# Reshaping a nanobody against a YwqK family antitoxin

The target is a YwqK family antitoxin from Hymenobacteraceae, and the binder is a 119-residue nanobody. Every structure and binding outcome here is computed rather than measured.

Target: METPYKLSFKKKRNWLWIPVLTLFLGVSSPAQAWPWQWNRFDKKEFKTGRWRTFHDADSKVLHYKGRYRHGKEVGSWKTYTADGKLYFTEKIRRRKESIKTVYYHPNGKVSHRGTAFLKDAEHGGVHFYWDGDWEYFDESGKPIGIKKFVKGEPSTKDPVPRQ

Starting nanobody: QVQLVESGGGLVQAGGSLRLSCAASGSISSIKIMGWYRQAPGKQRELVAAILPRGRLIYADSVKGRFTISRDNAKNTVYLQMNSLKPGDTAVYYCNLIDPIEPSASQYWGQGTQVTVSS

The two are predicted to dock like this:
């Protein structure tokens, strides 16, 4: 019942004379999902576009949000605590299998930041670890120091001030 | 410190089904990485299935279409539904949790549950 009326002609004028029968035969799916709508799937049923999830069943308390392409996270992601405070952000770097990560104090200032790796291989398992320099800050935003990680193993128990 | 306890293993005939459960002593919020691994005698431990942050699922090729991983955050439990079981699925199955929020990645393992598939 998909007519070319939408392409070449103003279909509303054609409906004036036979609307009842044509309407019952011609009605297809309702409105399509718009590209800016939240929580949509592409034609192959992969998550796509912007997405958000909530802590609560009534969808009042945001948990995390970000974007998908072909069912995989892309770009920047934000995660919130149940009381609505920004907890951490992630910038996904798919080609490097790495995540630029920032954690926040409850007052919204940066607590610590660095790079994580998430390597998902069917053989050998899922490998998640912090690597490289992780910068730490107090609640006033003042630098505390650096904690260096080598594939998840910290070099010190506490951050070491820069020399 | 998170404790993981697997259950639901046992002896089953080929073609049968089992459902494994993994109860966690703490929250298994949707940002944590949960997985099932298995180890047959004389073999290396191998990934079976995992739930990555925000719910993306991965499966070993040998179990795709037969096994389903899921979780219930309210019960702090992860499941592995195993259908169309084969003798080659015989192994000890381990639950795994990785908490990405800790200053260093923390990885926790359960004690394992035996699955034996007879021909």
């Amino acid at each position: 019942m998909e007519t070319p009326y939408k392409l070449s002609f103003k279909k509303k004028r054609n409906w004036l004379w036979i609307p009842v029968l044509t309407l019952f035969l011609g009605v297809s799916s309702p409105a399509q999902a718009w590209p800016w709508q939240w929580n949509r799937f592409d034609k192959k049923e992969f998550k796509t576009g912007r997405w958000r999830t909530f802590h609560d069943a009534d969808s009042k308390v945001l948990h995390y949000k970000g974007r998908y392409r072909h069912g995989k996270e892309v770009g920047s992601w934000k995660t919130y605590t149940a009381d609505g405070k920004l907890y951490f952000t992630e910038k996904i770097r798919r080609r490097k299998e790495s995540i630029k990560t920032v954690y926040y104090h409850p007052n919204g200032k940066v607590s610590h930041r660095g790079t994580a790796f998430l390597k998902d291989a069917e053989h050998g398992g899922v490998h998640f670890y912090w690597d490289g320099d992780w910068e730490y800050f107090d609640e006033s935003g003042k630098p505390i120091g650096i904690k260096k990680f080598v594939k998840g193993e910290p070099s010190t128990k506490d951050p070491v001030p820069r020399q | 410190q998170v404790q993981l306890v697997e259950s639901g293993g046992g002896l089953v005939q080929a073609g049968g089904s089992l459902r494994l459960s993994c109860a966690a002593s703490g929250s298994i919020s949707s940002i944590k990485i949960m997985g099932w691994y298995r180890q047959a005698p004389g073999k290396q431990r191998e990934l079976v299935a995992a739930i990555l942050p925000r719910g993306r699922l991965i499966y070993a090729d040998s179990v795709k279409g037969r096994f389903t991983i899921s979780r219930d955050n309210a019960k702090n439990t992860v499941y592995l539904q195993m259908n169309s079981l084969k003798p080659g699925d015989t192994a000890v199955y381990y639950c795994n949790l990785i908490d990405p929020i800790e200053p260093s990645a923390s990885q926790y393992w359960g004690q394992g549950t035996q699955v034996t598939v007879s021909s």

Numbering runs sequentially along each chain, without an antibody scheme. Of the nanobody's three binding loops, CDR1 rests on target F88, V126 and F128. CDR2 brings arginines to target E73, E90 and D120, and CDR3 lies across several aromatic rings. Framework Y37 hydrogen-bonds to the backbone of target V126.

This design is the first running best. Substituted residues are always the binder's, and their contact partners are the target's.

## I31S, P53I and P103L

I31 sits against F88, P53 grazes E73 and L118, and P103 rests on W130. Would these substitutions be a step backward?

Result: Yes, predicted binding worsens sharply. S31 only brushes Y87, I53 meets F88, and L103 reaches Y136 and K147. The binder shifts and loses packing on target G125 and V126, a plausible cost that no single substitution can be blamed for.

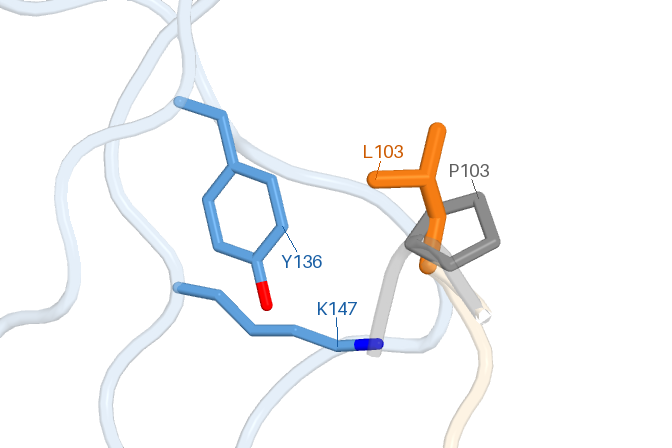
P103L near target Y136 and K147, with the old binder overlaid on the new pose (old side chain gray, new orange, target blue). The close-ups each come from a single predicted structure, whose polar contacts are dashed; the text counts only contacts that most of the models share.

## L52N

In CDR2, L52 leans on V126. How does binding fare with asparagine?

Result: Predicted binding is severely impaired. No reliable pose emerges, perhaps because a polar amide is a poor partner for valine.

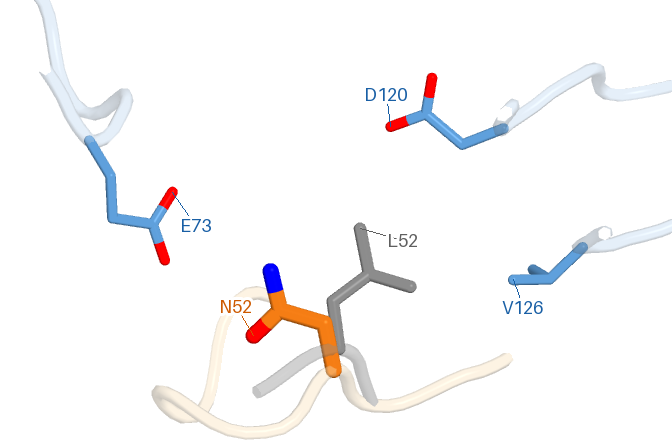
L52N overlaid on the earlier pose, with target E73, D120 and V126.

## I98L

In CDR3, I98 contacts F128. What does leucine do to the bound state?

Result: The modelled bound state is destabilised. L98 still touches F128, but binder R56 loses its salt bridge to target D120. The different branching may subtly alter how the binder sits.

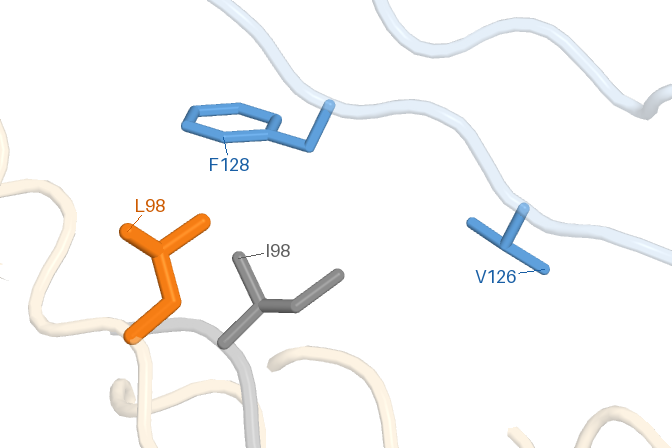
I98L beside target V126 and F128.

## I31F, I101L and A105G

I31 touches F88, I101 meets Y87 and Y103, and A105 rests on F128. Is there any benefit from this trio?

Result: Yes, a large predicted benefit, making this mutant the running best. F31 spans Y64, T79 and F88, L101 contacts F88 and Y103, and G105 skims G152. Binder L47 and P103 also pick up target A121 and F149, respectively. The new ring probably covers the aromatic patch better, though the credit cannot be divided.

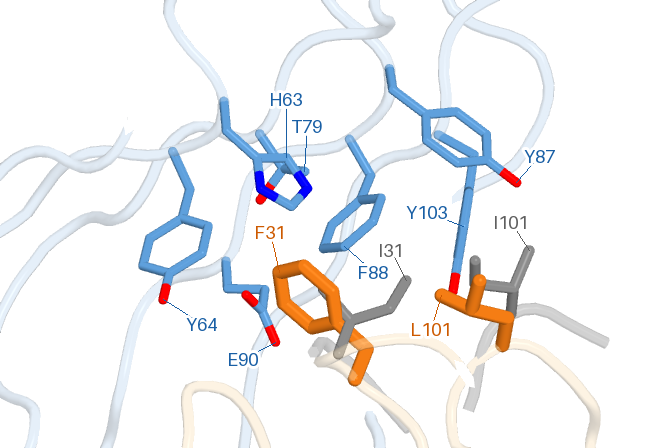
I31F and I101L among target Y64, T79, Y87, F88 and Y103.

## R54W, I58T and P103W

R54 lies against Y64 and W77 and forms salt bridges with E73 and E90. I58 grazes D120, A121 and V126, while P103 touches W130 and F149. Would these substitutions set the binder back?

Result: Yes, predicted binding is far worse. The binder has no dependable placement, and lost charge pairing and added bulk are both suspects.

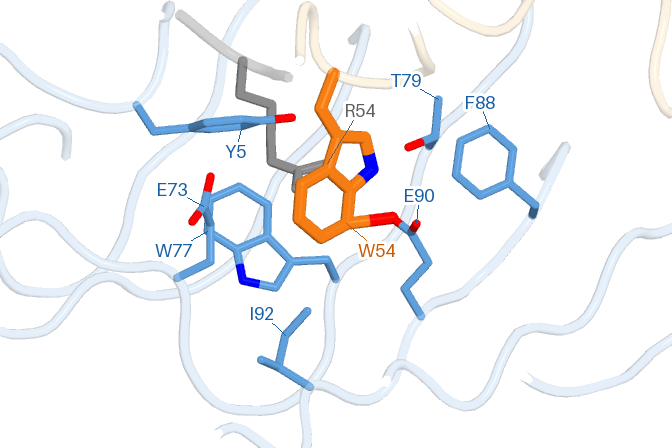
R54W with target E73, W77, F88 and E90.

## S104T

In CDR3, S104 hydrogen-bonds to the F128 backbone and touches Y129. What is the binding outcome with threonine?

Result: Predicted binding is essentially unchanged, and serine stays. T104 contacts G152 instead, suggesting that the earlier hydrogen bond is dispensable.

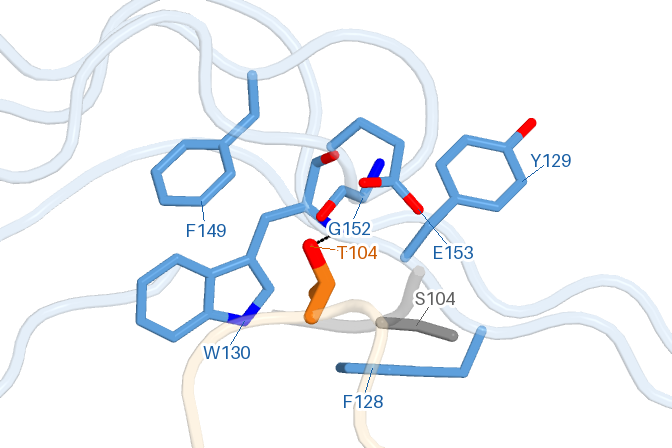
S104T near target F128, Y129 and G152.

## K32T

In CDR1, K32 has no lasting contact with the target. How does threonine affect the bound state?

Result: The modelled bound state is stabilised, and K32T joins the running best. T32 also lacks a steady partner, although binder P53 now settles against target L118. Direct contacts at position 32 don't explain the gain.

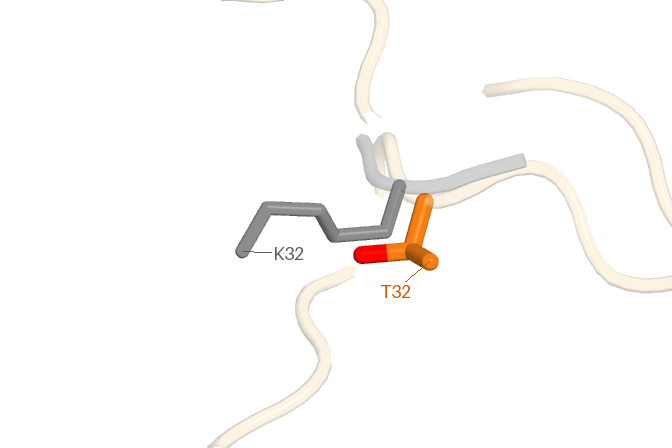
K32T, with no target residue close enough to draw.

## R54Y

R54 pairs with E73 and E90 while lying against Y64 and W77. Does tyrosine bring any benefit?

Result: None, it is a predicted liability. Y54 keeps the aromatic contacts and hydrogen-bonds to E90 and, through its backbone, Y68. These neutral interactions apparently cannot replace the salt bridges.

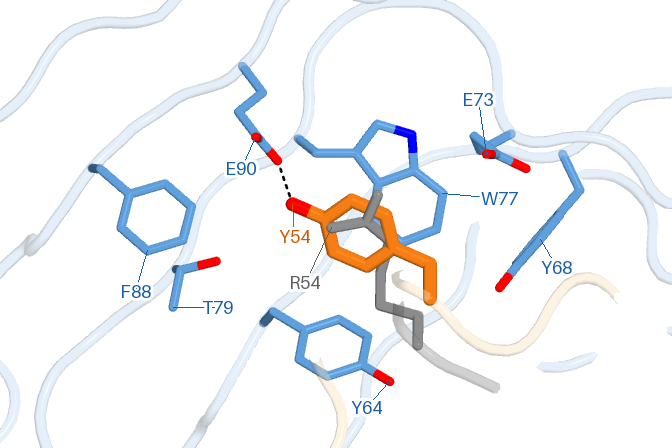
R54Y among target Y64, Y68, E73, W77 and E90.

## P53H, R54F and P103W

P53 touches L118, R54 bridges E73 and E90, and P103 contacts F149 and W130, sharing a backbone hydrogen bond with the latter. Is this mutant a step backward?

Result: Yes, predicted binding falls steeply. No convincing pose appears. Losing arginine's charge probably hurts, and replacing the prolines may reshape both loops.

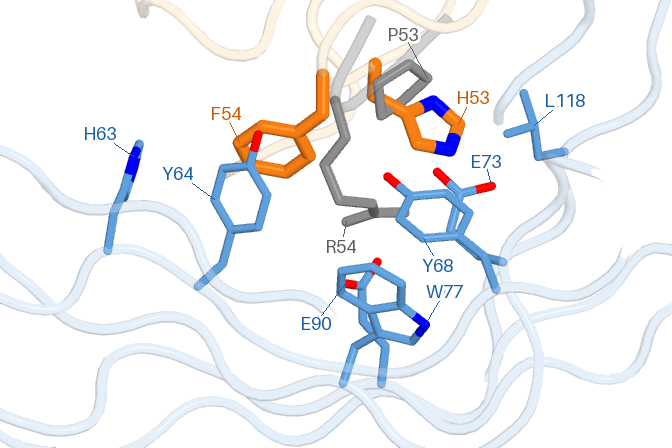
R54F and P53H overlaid on the earlier pose, with target Y64, E73, W77, E90 and L118.

## R56D

In CDR2, R56 forms salt bridges with E73 and D120 but sits near the positive K72 and R94. How does binding respond when aspartate reverses its charge?

Result: Predicted binding is impaired. D56 pairs with R94, and binder P53 loses its packing on target L118. The new salt bridge seems a poor trade for the old ones.

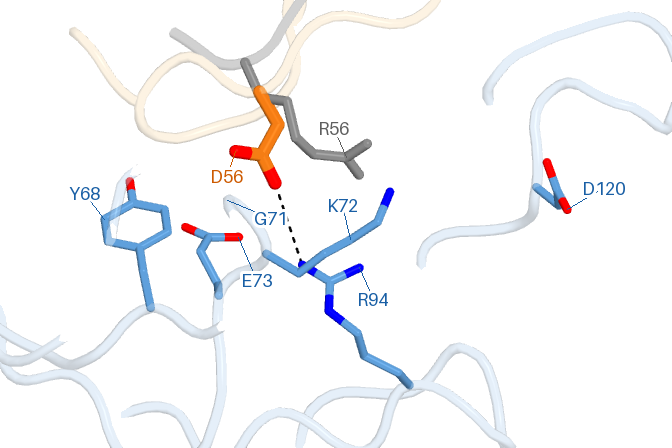
R56D amid target K72, E73, R94 and D120.

## R54T

R54 reaches along Y64 and W77 to E73 and E90. What impact does threonine have on the bound state?

Result: The modelled bound state is strongly destabilised, with no trustworthy pose. Short, neutral threonine likely sacrifices both the charge and the packing that tyrosine preserves.

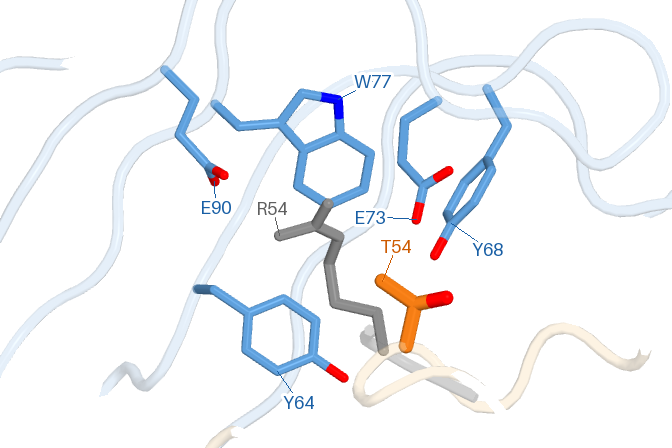
R54T overlaid on the earlier pose, with target Y64, E73, W77 and E90.

## R56L, E102I and S104L

R56 pairs with E73 and D120, E102 skims F128 and W130, and S104 now rests on G152. Is there any benefit in making all three hydrophobic?

Result: None, this is a major predicted liability. The pose becomes uncertain. Leucine seems ill suited to the charged surroundings of position 56, though the other substitutions may contribute.

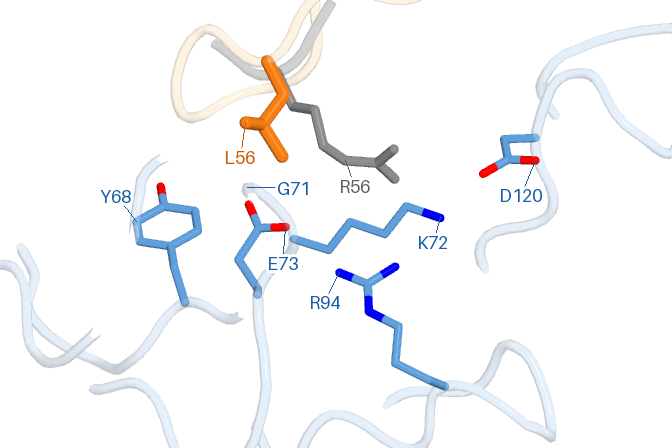
R56L overlaid on the earlier pose, with target K72, E73, R94 and D120.

## R56H, E102R and S104D

Again, R56 bridges E73 and D120, E102 brushes F128 and W130, and S104 meets G152. Would these polar replacements be a step backward?

Result: Yes, predicted binding worsens greatly, leaving no reliable pose. Mostly neutral histidine probably cannot sustain the salt bridges, but its effect isn't isolated.

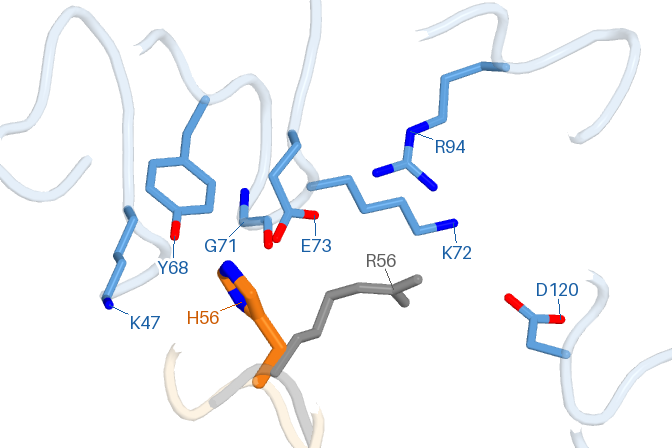
R56H overlaid on the earlier pose, with target K72, E73, R94 and D120.

## R56K

R56 lies against K72 and reaches both E73 and D120. What happens to binding with lysine?

Result: Predicted binding is impaired. K56 keeps the D120 bridge and remains near R94, but loses E73. Arginine's broad guanidinium group seems better able to span both acids.

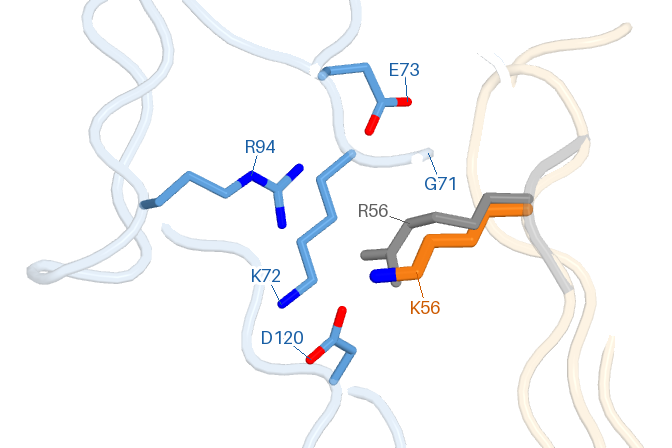
R56K beside target K72, E73, R94 and D120.

## I33V

In CDR1, I33 presses on V126. How does valine affect the bound state?

Result: The modelled bound state is destabilised. V33 still touches V126, but with one carbon fewer it probably fits less snugly.

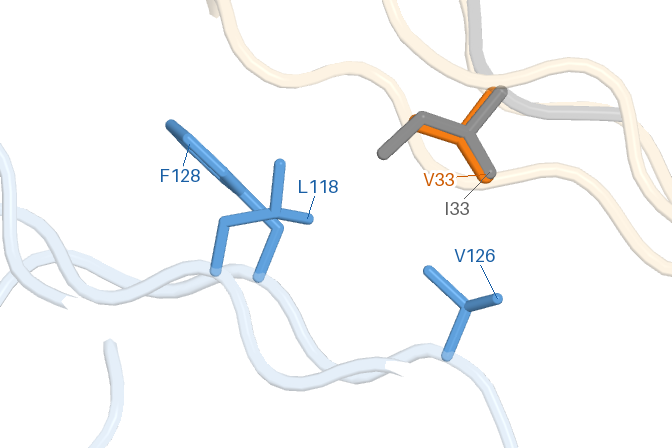
I33V near target L118, V126 and F128.

## R56Q, I98T and E102R

R56 pairs with E73 and D120, I98 now only grazes V126 and F128, and E102 skims F128 and W130. Does this combination offer any benefit?

Result: None, it carries a heavy predicted cost. Q56 and T98 hold no steady contacts, R102 stays peripheral, and binder P53 slips off target L118. The missing salt bridges are likely part of the reason.

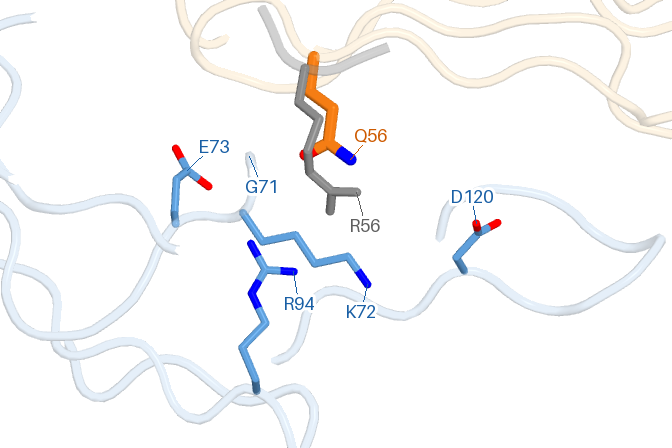
R56Q with target K72, E73, R94 and D120.

## F31R

F31 covers Y64, T79 and F88. Would arginine set the binder back?

Result: Yes, predicted binding worsens. R31 keeps F88 and hydrogen-bonds to Y103 but gives up Y64 and T79, while binder L101 loses target F88. This patch appears to reward a ring more than an added polar bond.

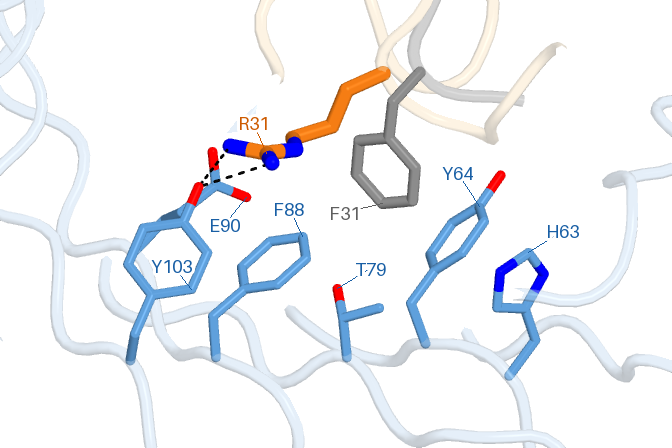
F31R among target Y64, T79, F88 and Y103.

## I33G

I33 rests against V126. What is the binding outcome when glycine removes the side chain?

Result: Predicted binding is severely impaired. G33 has no stable partner, and the binder adopts a different pose. Together with I33V, this suggests that hydrophobic bulk here helps seat the nanobody.

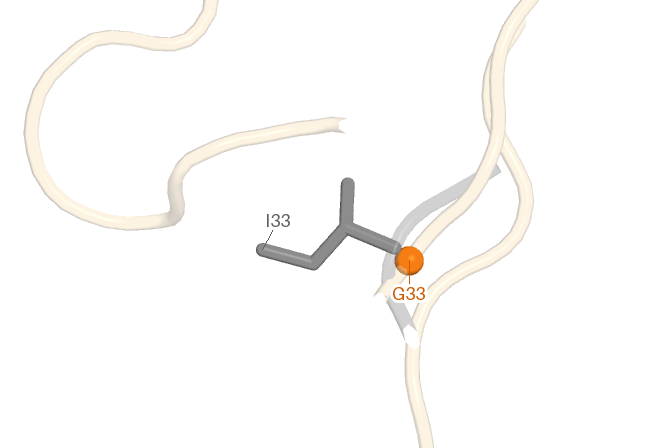
I33G, with the old binder overlaid on the new pose and no target residue close enough to draw.

## The final design

The overall best carries I31F, K32T, I101L and A105G. It is predicted to bind far better than the start, with a confidently modelled interface.

Final nanobody: QVQLVESGGGLVQAGGSLRLSCAASGSISSFTIMGWYRQAPGKQRELVAAILPRGRLIYADSVKGRFTISRDNAKNTVYLQMNSLKPGDTAVYYCNLIDPLEPSGSQYWGQGTQVTVSS

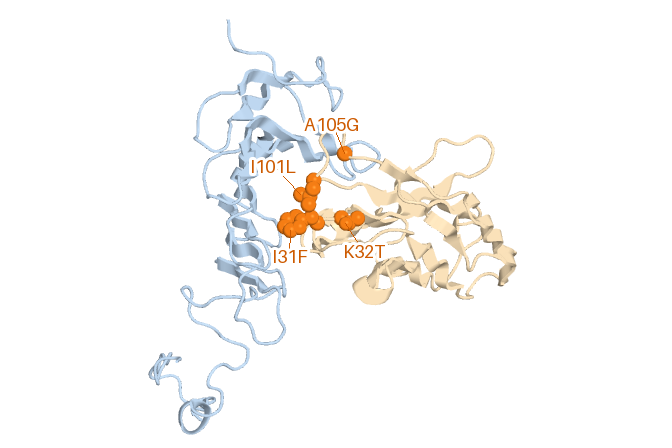
The final complex, with the target pale blue, the binder pale orange and the changed side chains as orange spheres.

## What this target wants

The predictions favor arginine at binder positions 54 and 56, the first pairing with target E73 and E90, the second with E73 and D120. They also favor hydrophobic cover, with binder I33 and L52 on target V126, and binder F31 across target Y64, T79 and F88. The gain with F31 comes in company with L101 and G105, while threonine at binder position 32 helps without a steady contact.

Binder Y37, P53, P100 and P103 complete the modelled interface at target V126, L118, F128 and W130, respectively, though none is tested alone.

The predictions argue against replacing either arginine, shrinking binder I33, or putting polar side chains at binder positions 31 and 52. Even conservative swaps deserve care, since R56K, I33V and I98L each weaken predicted binding.